The starting design was a 115-residue nanobody, modelled against a DUF3599 family protein from Clostridium (possibly a single domain of it). It met the target with all three CDRs and part of its framework. Because the structures were modelled and nothing was measured, every effect on binding is a prediction.

Target sequence: MKHNDKLVITRTSTVKDPATHIVKPVTETFPSTGFYSCRLGRANGSLVQMSPQGTFIQQLKLYVPDVNANVKAGDIATINGTTRYIVSNPYKPNNHHIEADVTYKEEV

Starting design: EVQLVESGGGLVQAGESLRLSCAASGSTFPVRHHGWYRQPPGKQREGVAAIIREDEIMYAESVKGRFAISKANAKNTVYLQMNSLRPEDTAVYYCKVRHDREAYWGQGTQVTVSS

This is the structural model for those sequences.
């Protein structure tokens, strides 16, 4: 299967100022420029569910050939600059590439 | 601003088919989420079918295998083919698109399925 999709990872965390106790968001993007090649697949049966609010939820599998790509659970994966998924369960089969579960939750 | 116009609704008997159309006007930009939603009488609006990437289609379980969403990009139009209609499919059907994180909705077309 070809890896023609473009992946950008966004990671948001917080930093608490020890003096003021003000919490500030910090956002990092990986790679810092450009994108990782990837594909989305339906291995393990991509599942479409409906939220209690009547919006779509879909789970897919993400494949990233670059085993050194910076992908962690909780990251936001933006595919082709348009569709955002939440990353879970990233792992490196035989240290060859990255696989992860990704979940699309439709915005209202 | 994008305007969406649904058409193709009507009154049909159970087991019959309808094809809904949603034409976008006032748009020269790519839209990235095409979807059909419905609001049954006295219930909240719910997703029916959507295209979220060029080739990624989602269906609600209740319509899977009976409804088919498609689009004609050259006509800026999205369709919903509804086969084997049931009384439970009775609803106002709305199309939705997203552009630049904004959602745009049509005014709706009534579909009524009698037993």
């Amino acid at each position: 299967m070809k890896h023609n999709d473009k992946l950008v990872i966004t990671r948001t965390s917080t930093v608490k100022d020890p003096a003021t106790h003000i919490v500030k968001p910090v956002t990092e993007t990986f790679p810092s420029t450009g994108f990782y090649s990837c594909r989305l697949g339906r291995a393990n049966g991509s599942l479409v569910q409906m939220s209690p609010q009547g919006t779509f939820i879909q789970q897919l599998k993400l494949y990233v050939p670059d085993v050194n790509a910076n992908v962690k659970a909780g990251d936001i994966a933006t595919i082709n600059g348009t569709t955002r998924y939440i990353v879970s369960n990233p792992y490196k089969p035989n240290n060859h590439h990255i696989e992860a579960d990704v979940t699309y939750k439709e915005e209202v | 601003e994008v305007q969406l116009v649904e058409s193709g609704g009507g009154l049909v008997q159970a087991g019959e088919s309808l094809r809904l159309s949603c034409a976008a006007s006032g748009s020269t930009f790519p839209v990235r989420h095409h979807g059909w939603y419905r609001q049954p009488p006295g219930k909240q609006r719910e997703g029916v079918a959507a295209i979220i990437r060029e080739d990624e289609i989602m269906y609600a379980e209740s319509v899977k295998g009976r409804f088919a969403i498609s689009k004609a990009n050259a006509k800026n139009t999205v369709y919903l083919q509804m086969n084997s209609l049931r009384p439970e499919d009775t609803a106002v059907y709305y199309c939705k698109v997203r552009h630049d994180r904004e959602a745009y909705w049509g005014q709706g077309t009534q579909v009524t399925v009698s037993s």

Residues are numbered sequentially along each chain, with no antibody numbering scheme. The binder's CDR2 lay across target strands bearing Leu40, Phe56, Gln58, Tyr85 and Tyr104, while CDR3 reached the target's C-terminal Glu106 and Glu107. In CDR1, His33 hydrogen-bonded to target Tyr104. From the framework, Tyr37 hydrogen-bonded to target Glu106, and Gln44 and Gly47 to the target backbone at Pro52 and Gly54. Each step made one change to the incumbent, the best design up to that point.

## Step 1: E56R

The binder's Glu56, in CDR2, formed a salt bridge with target Arg42, hydrogen-bonded to target Gln58, and rested against that residue and Leu60. With E56R, the binder was predicted to hold the target far less firmly. No reliable pose emerged. Reversing the charge would remove the salt bridge and set one arginine against another, which probably contributed.

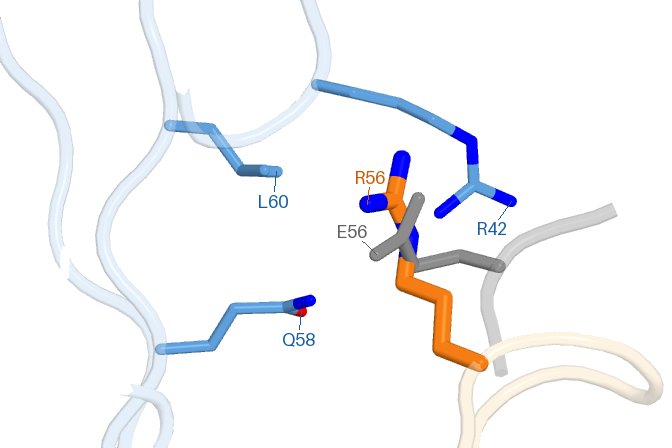
E56R is shown with target Arg42, Gln58 and Leu60, with the old side chain in gray, the new one in orange and target residues in blue. These views use one predicted model apiece and draw its polar contacts as dashes; only those that persist from model to model count as bonds in the text.

## Step 2: E56P

The next change put proline in place of the same glutamate, the partner of target Arg42 and Gln58. The E56P variant was expected to bind much less strongly, and its position on the target was uncertain. Proline has no side-chain group to pair with either residue, and its ring may also have constrained the CDR2 backbone.

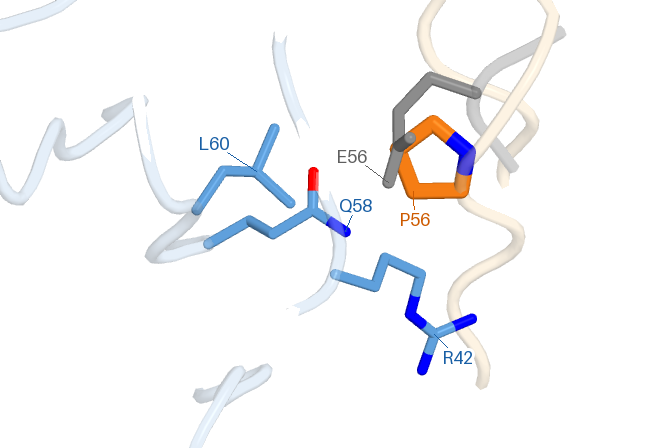
E56P is shown beside target Arg42, Gln58 and Leu60.

## Step 3: M58Q

The binder's Met58, also in CDR2, nestled among target Val48, Phe56, Gln58 and Tyr104. Owing to M58Q, the modelled complex weakened. The binder settled differently, with the new glutamine against target Val48, Met50 and Phe56. Binder Tyr37 left target Glu106 for Gly54 and the backbone of Val108, binder Ile52 picked up target Phe56, and binder Arg32 lost target Thr82. A polar amide probably suited this largely hydrophobic patch less well than methionine did.

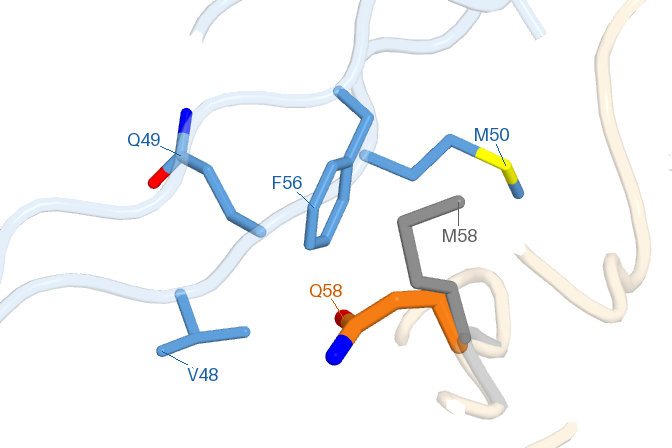
M58Q is shown with target Val48, Gln49, Met50 and Phe56, with the old binder laid onto the new pose.

## Step 4: E56D

Aspartate kept the charge of binder Glu56, which paired with target Arg42 and Gln58, but shortened the side chain by one carbon. Relative to the incumbent, E56D was predicted to be highly detrimental to binding. The variant could not be placed with confidence. Negative charge alone was apparently insufficient, perhaps because it took glutamate's length to reach both partners.

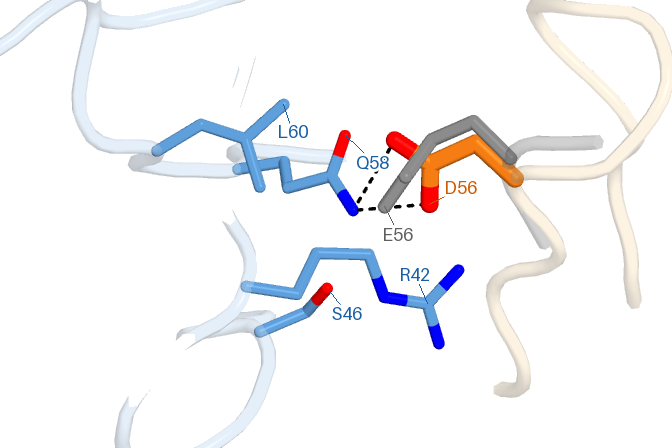
E56D is shown near target Arg42, Ser46, Gln58 and Leu60.

## Step 5: R53H

The binder's Arg53, in CDR2, lay against target Leu40 and Thr83 and hydrogen-bonded to Tyr85. When introduced into this binder, R53H severely impaired predicted binding. There was no dependable pose to inspect. Histidine is shorter and usually neutral, and it probably could not reproduce arginine's pairing of a long aliphatic stem with a hydrogen-bonding tip.

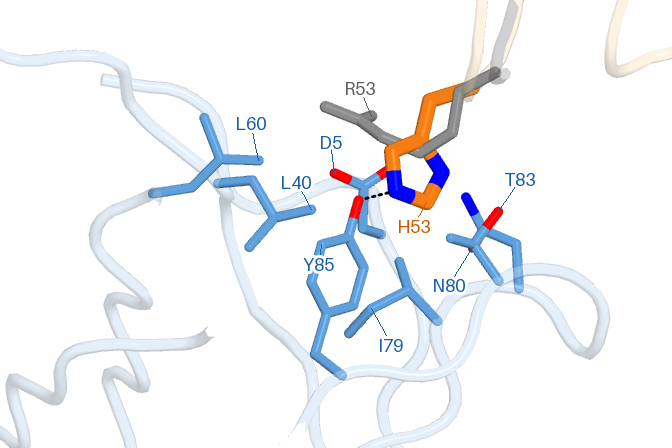
R53H is shown among target residues including Leu40, Ile79, Thr83 and Tyr85.

## Step 6: M58G

Glycine removed the side chain that binder Met58 had set among target Val48, Phe56, Gln58 and Tyr104. The G58 binder's computed grip on the target was far looser than before, and no clear binding arrangement was found. The change likely left the patch unfilled and made CDR2 more flexible. Glutamine, which at least retained the bulk, had cost less.

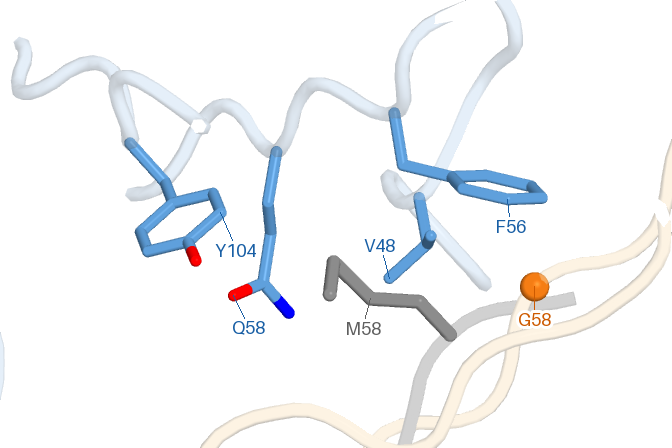
M58G is shown with target Val48, Phe56, Gln58 and Tyr104.

## Step 7: I52T

The binder's Ile52, in CDR2, leaned on target Tyr104 and made a backbone hydrogen bond to target Thr83. With I52T, the binder was expected to hold the target less firmly. Its placement was unresolved. Threonine keeps isoleucine's branching but is smaller and more polar, so it may have covered the tyrosine ring less well.

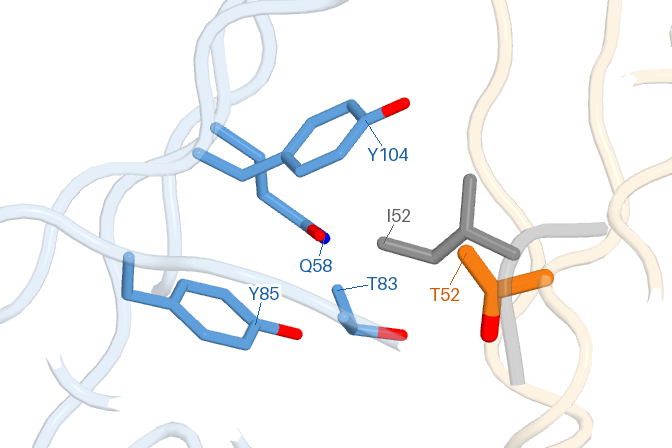
I52T is shown with target Gln58, Thr83, Tyr85 and Tyr104, with the variant laid onto the earlier design's pose.

## Step 8: I52F

Phenylalanine brought an aromatic ring to the spot where binder Ile52 met target Tyr104 and Thr83. The I52F variant was predicted to bind far less strongly, and it yielded no trustworthy pose. The ring may have been too large or the wrong shape. Together with the threonine result, this suggested a preference for a medium-sized aliphatic side chain.

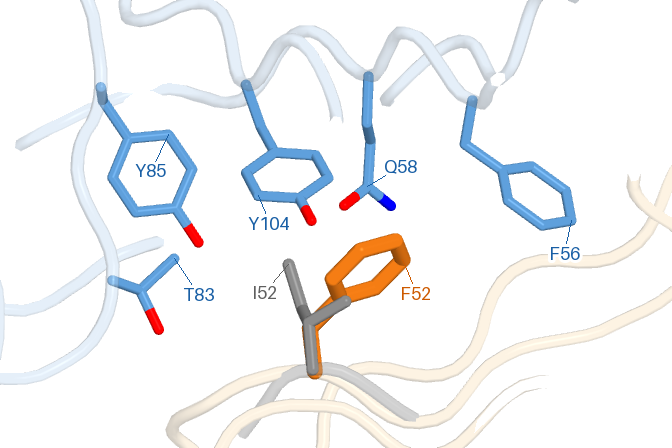
I52F is shown with target Phe56, Gln58, Thr83, Tyr85 and Tyr104, with the variant laid onto the earlier design's pose.

## Step 9: K96Y

The binder's Lys96, in CDR3, formed a salt bridge with target Glu106 and hydrogen-bonded to the backbone of Glu107. Owing to K96Y, the modelled complex strengthened, and this variant became the incumbent. The tyrosine gave up both interactions but hydrogen-bonded to Glu106 and lay against it. Binder Tyr37 gained contact with target Thr55 and Val108, and binder Trp105 also met Val108. Closer packing around the target's C-terminus seems to have outweighed the lost charge pair.

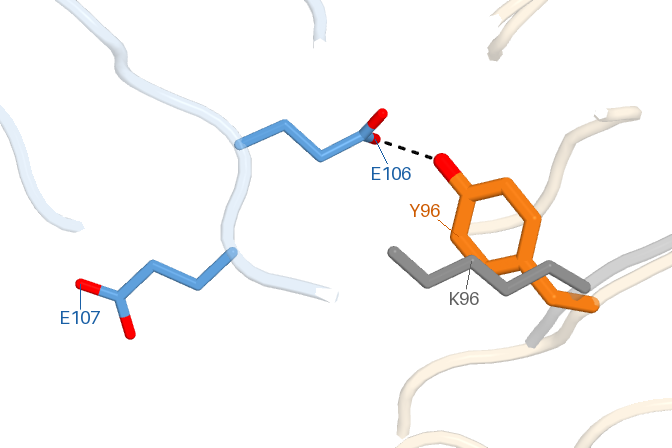
K96Y is shown beside target Glu106 and Glu107.

## Step 10: E56T

In the incumbent, now carrying K96Y, binder Glu56 still paired with target Arg42 and Gln58. Relative to that design, E56T was expected to be very damaging to binding. The model settled on no convincing pose. Threonine is short and uncharged, so it could not replace the salt bridge, and its branching may have fitted poorly here.

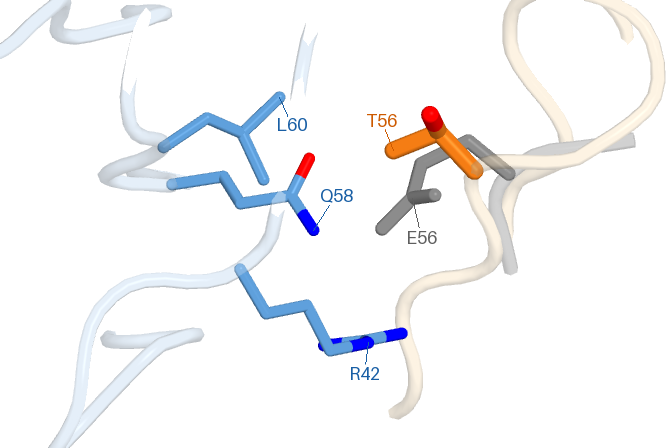
E56T is shown with target Arg42, Gln58 and Leu60.

## Step 11: R53K

Binder Arg53 now lay along target Leu40, Ile79, Thr83 and Tyr85, with its hydrogen bond to Tyr85 intact. When introduced, R53K sharply reduced predicted binding. The lysine kept contact with Leu40 and formed a salt bridge with target Asp5, while binder Arg98 gained contact with target Glu107. However, position 53 lost Ile79, Thr83 and Tyr85. This suggested that arginine's flat guanidinium group mattered more than positive charge as such.

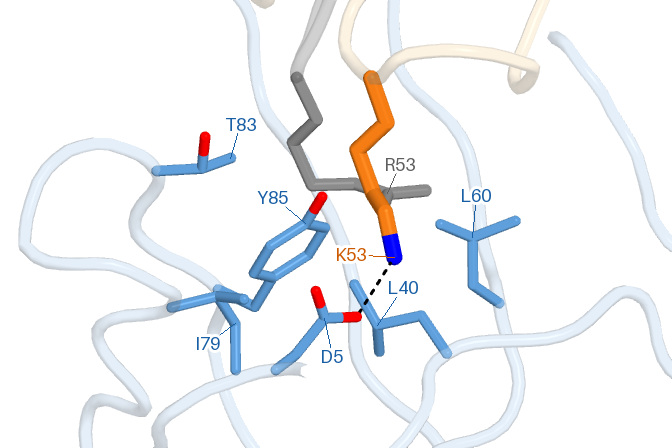
R53K is shown with target Asp5, Leu40, Leu60, Ile79, Thr83 and Tyr85.

## Step 12: R53V

Valine put a short hydrophobic side chain where binder Arg53 had stretched across target Leu40, Ile79, Thr83 and Tyr85. The R53V variant's modelled grip was much looser than before, with no well-defined pose. Although the site is partly hydrophobic, valine was probably too short to span it, and its side chain cannot hydrogen-bond to Tyr85.

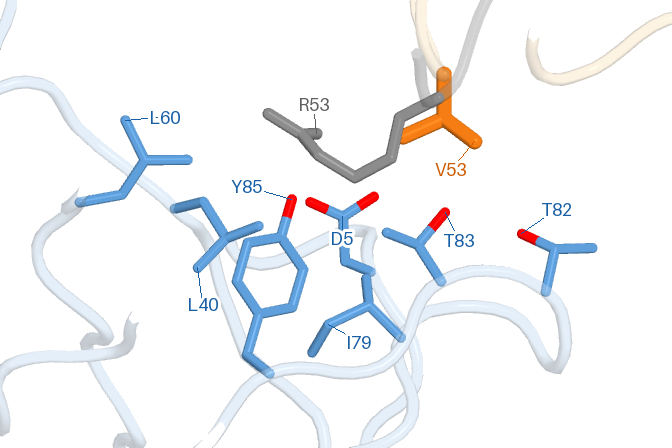
R53V is shown with target residues including Leu40, Ile79, Thr83 and Tyr85, with the variant laid onto the earlier design's pose.

## Step 13: R53W

Tryptophan offered a large, flat hydrogen-bond donor in place of binder Arg53 and its bond to target Tyr85. With R53W, the binder was predicted to hold the target far more weakly. Where it sat remained uncertain. The rigid indole presumably could not follow the path of arginine's flexible chain past target Leu40 and Ile79.

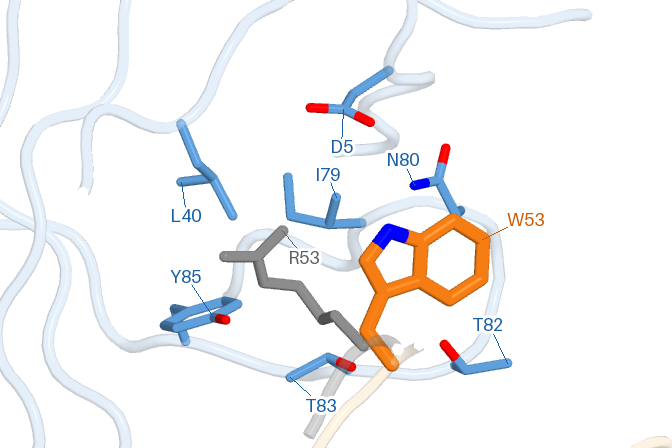
R53W is shown among target residues including Leu40, Ile79, Thr83 and Tyr85.

## Step 14: Y59M

The binder's Tyr59, in CDR2, only grazed target Val48 and Phe56. The Y59M variant was expected to bind about as strongly as the incumbent, which stayed in place. Methionine brushed the same residues just as lightly, so this position probably lay too far toward the edge of the interface for the change to matter.

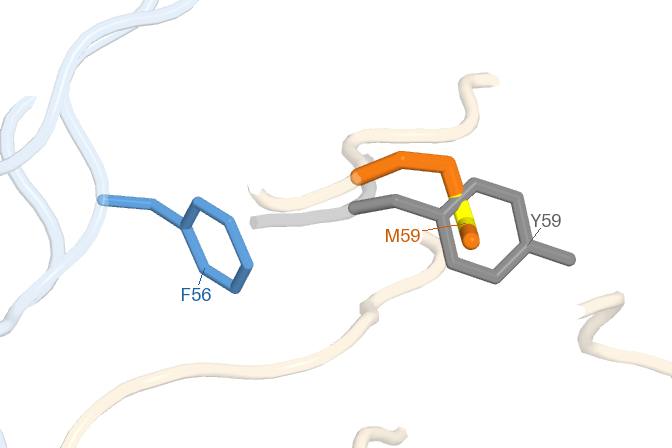
Y59M is shown near target Phe56.

## Step 15: R53Y

Tyrosine supplied a ring and a hydroxyl where binder Arg53 contacted target Leu40, Ile79, Thr83 and Tyr85. Owing to R53Y, the predicted complex weakened greatly, and no pose could be assigned reliably. As with histidine and tryptophan, a ring able to hydrogen-bond apparently could not stand in for arginine's reach and shape.

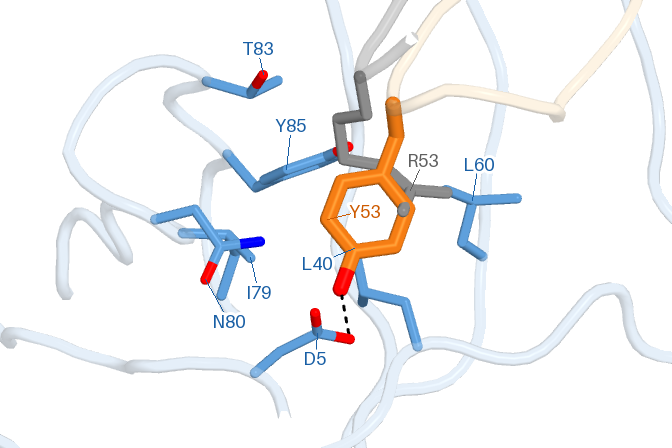
R53Y is shown among target residues including Leu40, Ile79, Thr83 and Tyr85.

## Step 16: R101W

The binder's Arg101, in CDR3, sat close to another positive charge, target Arg84. Relative to the incumbent, R101W was predicted to benefit binding, and it was carried forward alongside K96Y. The tryptophan spread over target Thr78, Gly81, Thr82, Thr83 and Arg84. The gain likely came from relieving repulsion and adding a broad contact surface, though this one variant could not separate the two effects.

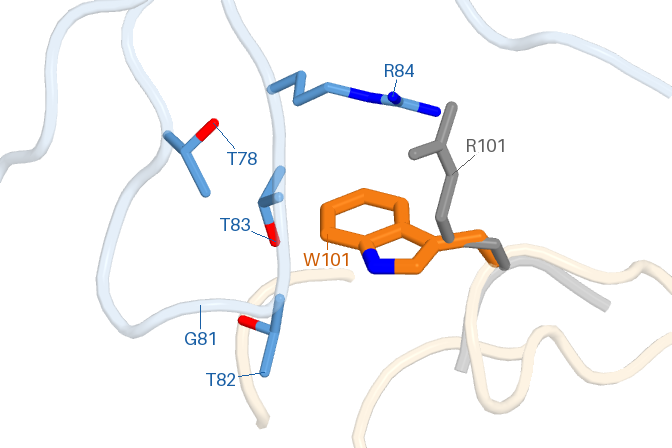
R101W is shown with target Thr78, Gly81, Thr82, Thr83 and Arg84.

## Step 17: E56S

With K96Y and R101W in place, binder Glu56 retained its salt bridge to target Arg42 and its hydrogen bond and packing with target Gln58. When introduced into this binder, E56S impaired predicted binding. Serine kept a hydrogen bond to Gln58 but lost the packing and the salt bridge, which probably explains the decline. The loss was milder than for the other replacements here, although those had been made in earlier designs.

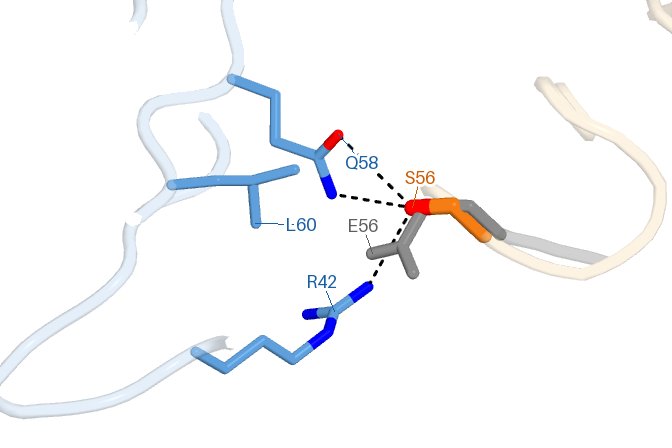
E56S is shown beside target Arg42, Gln58 and Leu60.

## The resulting design

The best design overall combined K96Y and R101W. It was predicted to bind far better than the starting design, with moderate confidence in the modelled interface.

Final design: EVQLVESGGGLVQAGESLRLSCAASGSTFPVRHHGWYRQPPGKQREGVAAIIREDEIMYAESVKGRFAISKANAKNTVYLQMNSLRPEDTAVYYCYVRHDWEAYWGQGTQVTVSS

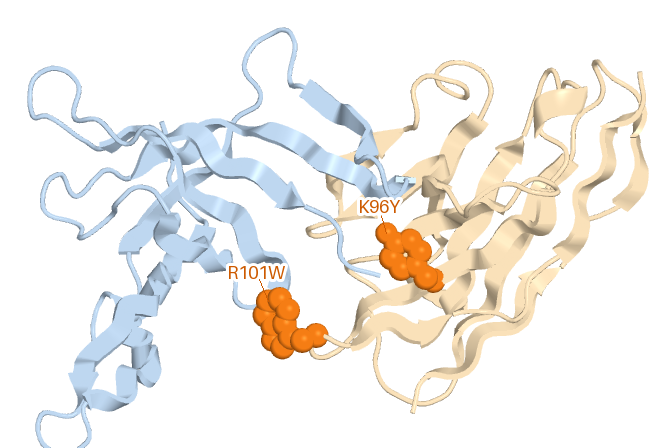
The whole final complex is shown with the target in pale blue, the binder in pale orange and the side chains that differ from the start as orange spheres.

## What this target wants

The predictions favored keeping the binder's CDR2 core intact. Position 53 needed arginine, lying along target Leu40, Ile79 and Thr83 and bonding to Tyr85. Position 56 needed glutamate, reaching both target Arg42 and Gln58. Hydrophobic side chains of moderate size did best at the other core positions, with isoleucine at 52 against target Tyr104 and methionine at 58 among target Val48, Phe56 and Tyr104. Position 59 accepted either tyrosine or methionine. The binder's His33, Tyr37, Gln44, Gly47 and Arg98 also hydrogen-bonded to the target, but they were never varied.

In CDR3, the predictions favored aromatic residues over the original basic ones: tyrosine at 96 against target Glu106 and Val108, and tryptophan at 101 over target Thr78 and Gly81 through Arg84. They argued against positive charge facing target Arg42 or Arg84, rings at binder positions 52 and 53, and small or polar replacements at 52 and 58. Even the charge-preserving changes E56D and R53K were strongly disfavored, so a binder for this surface probably has to match side-chain length and shape as well as charge.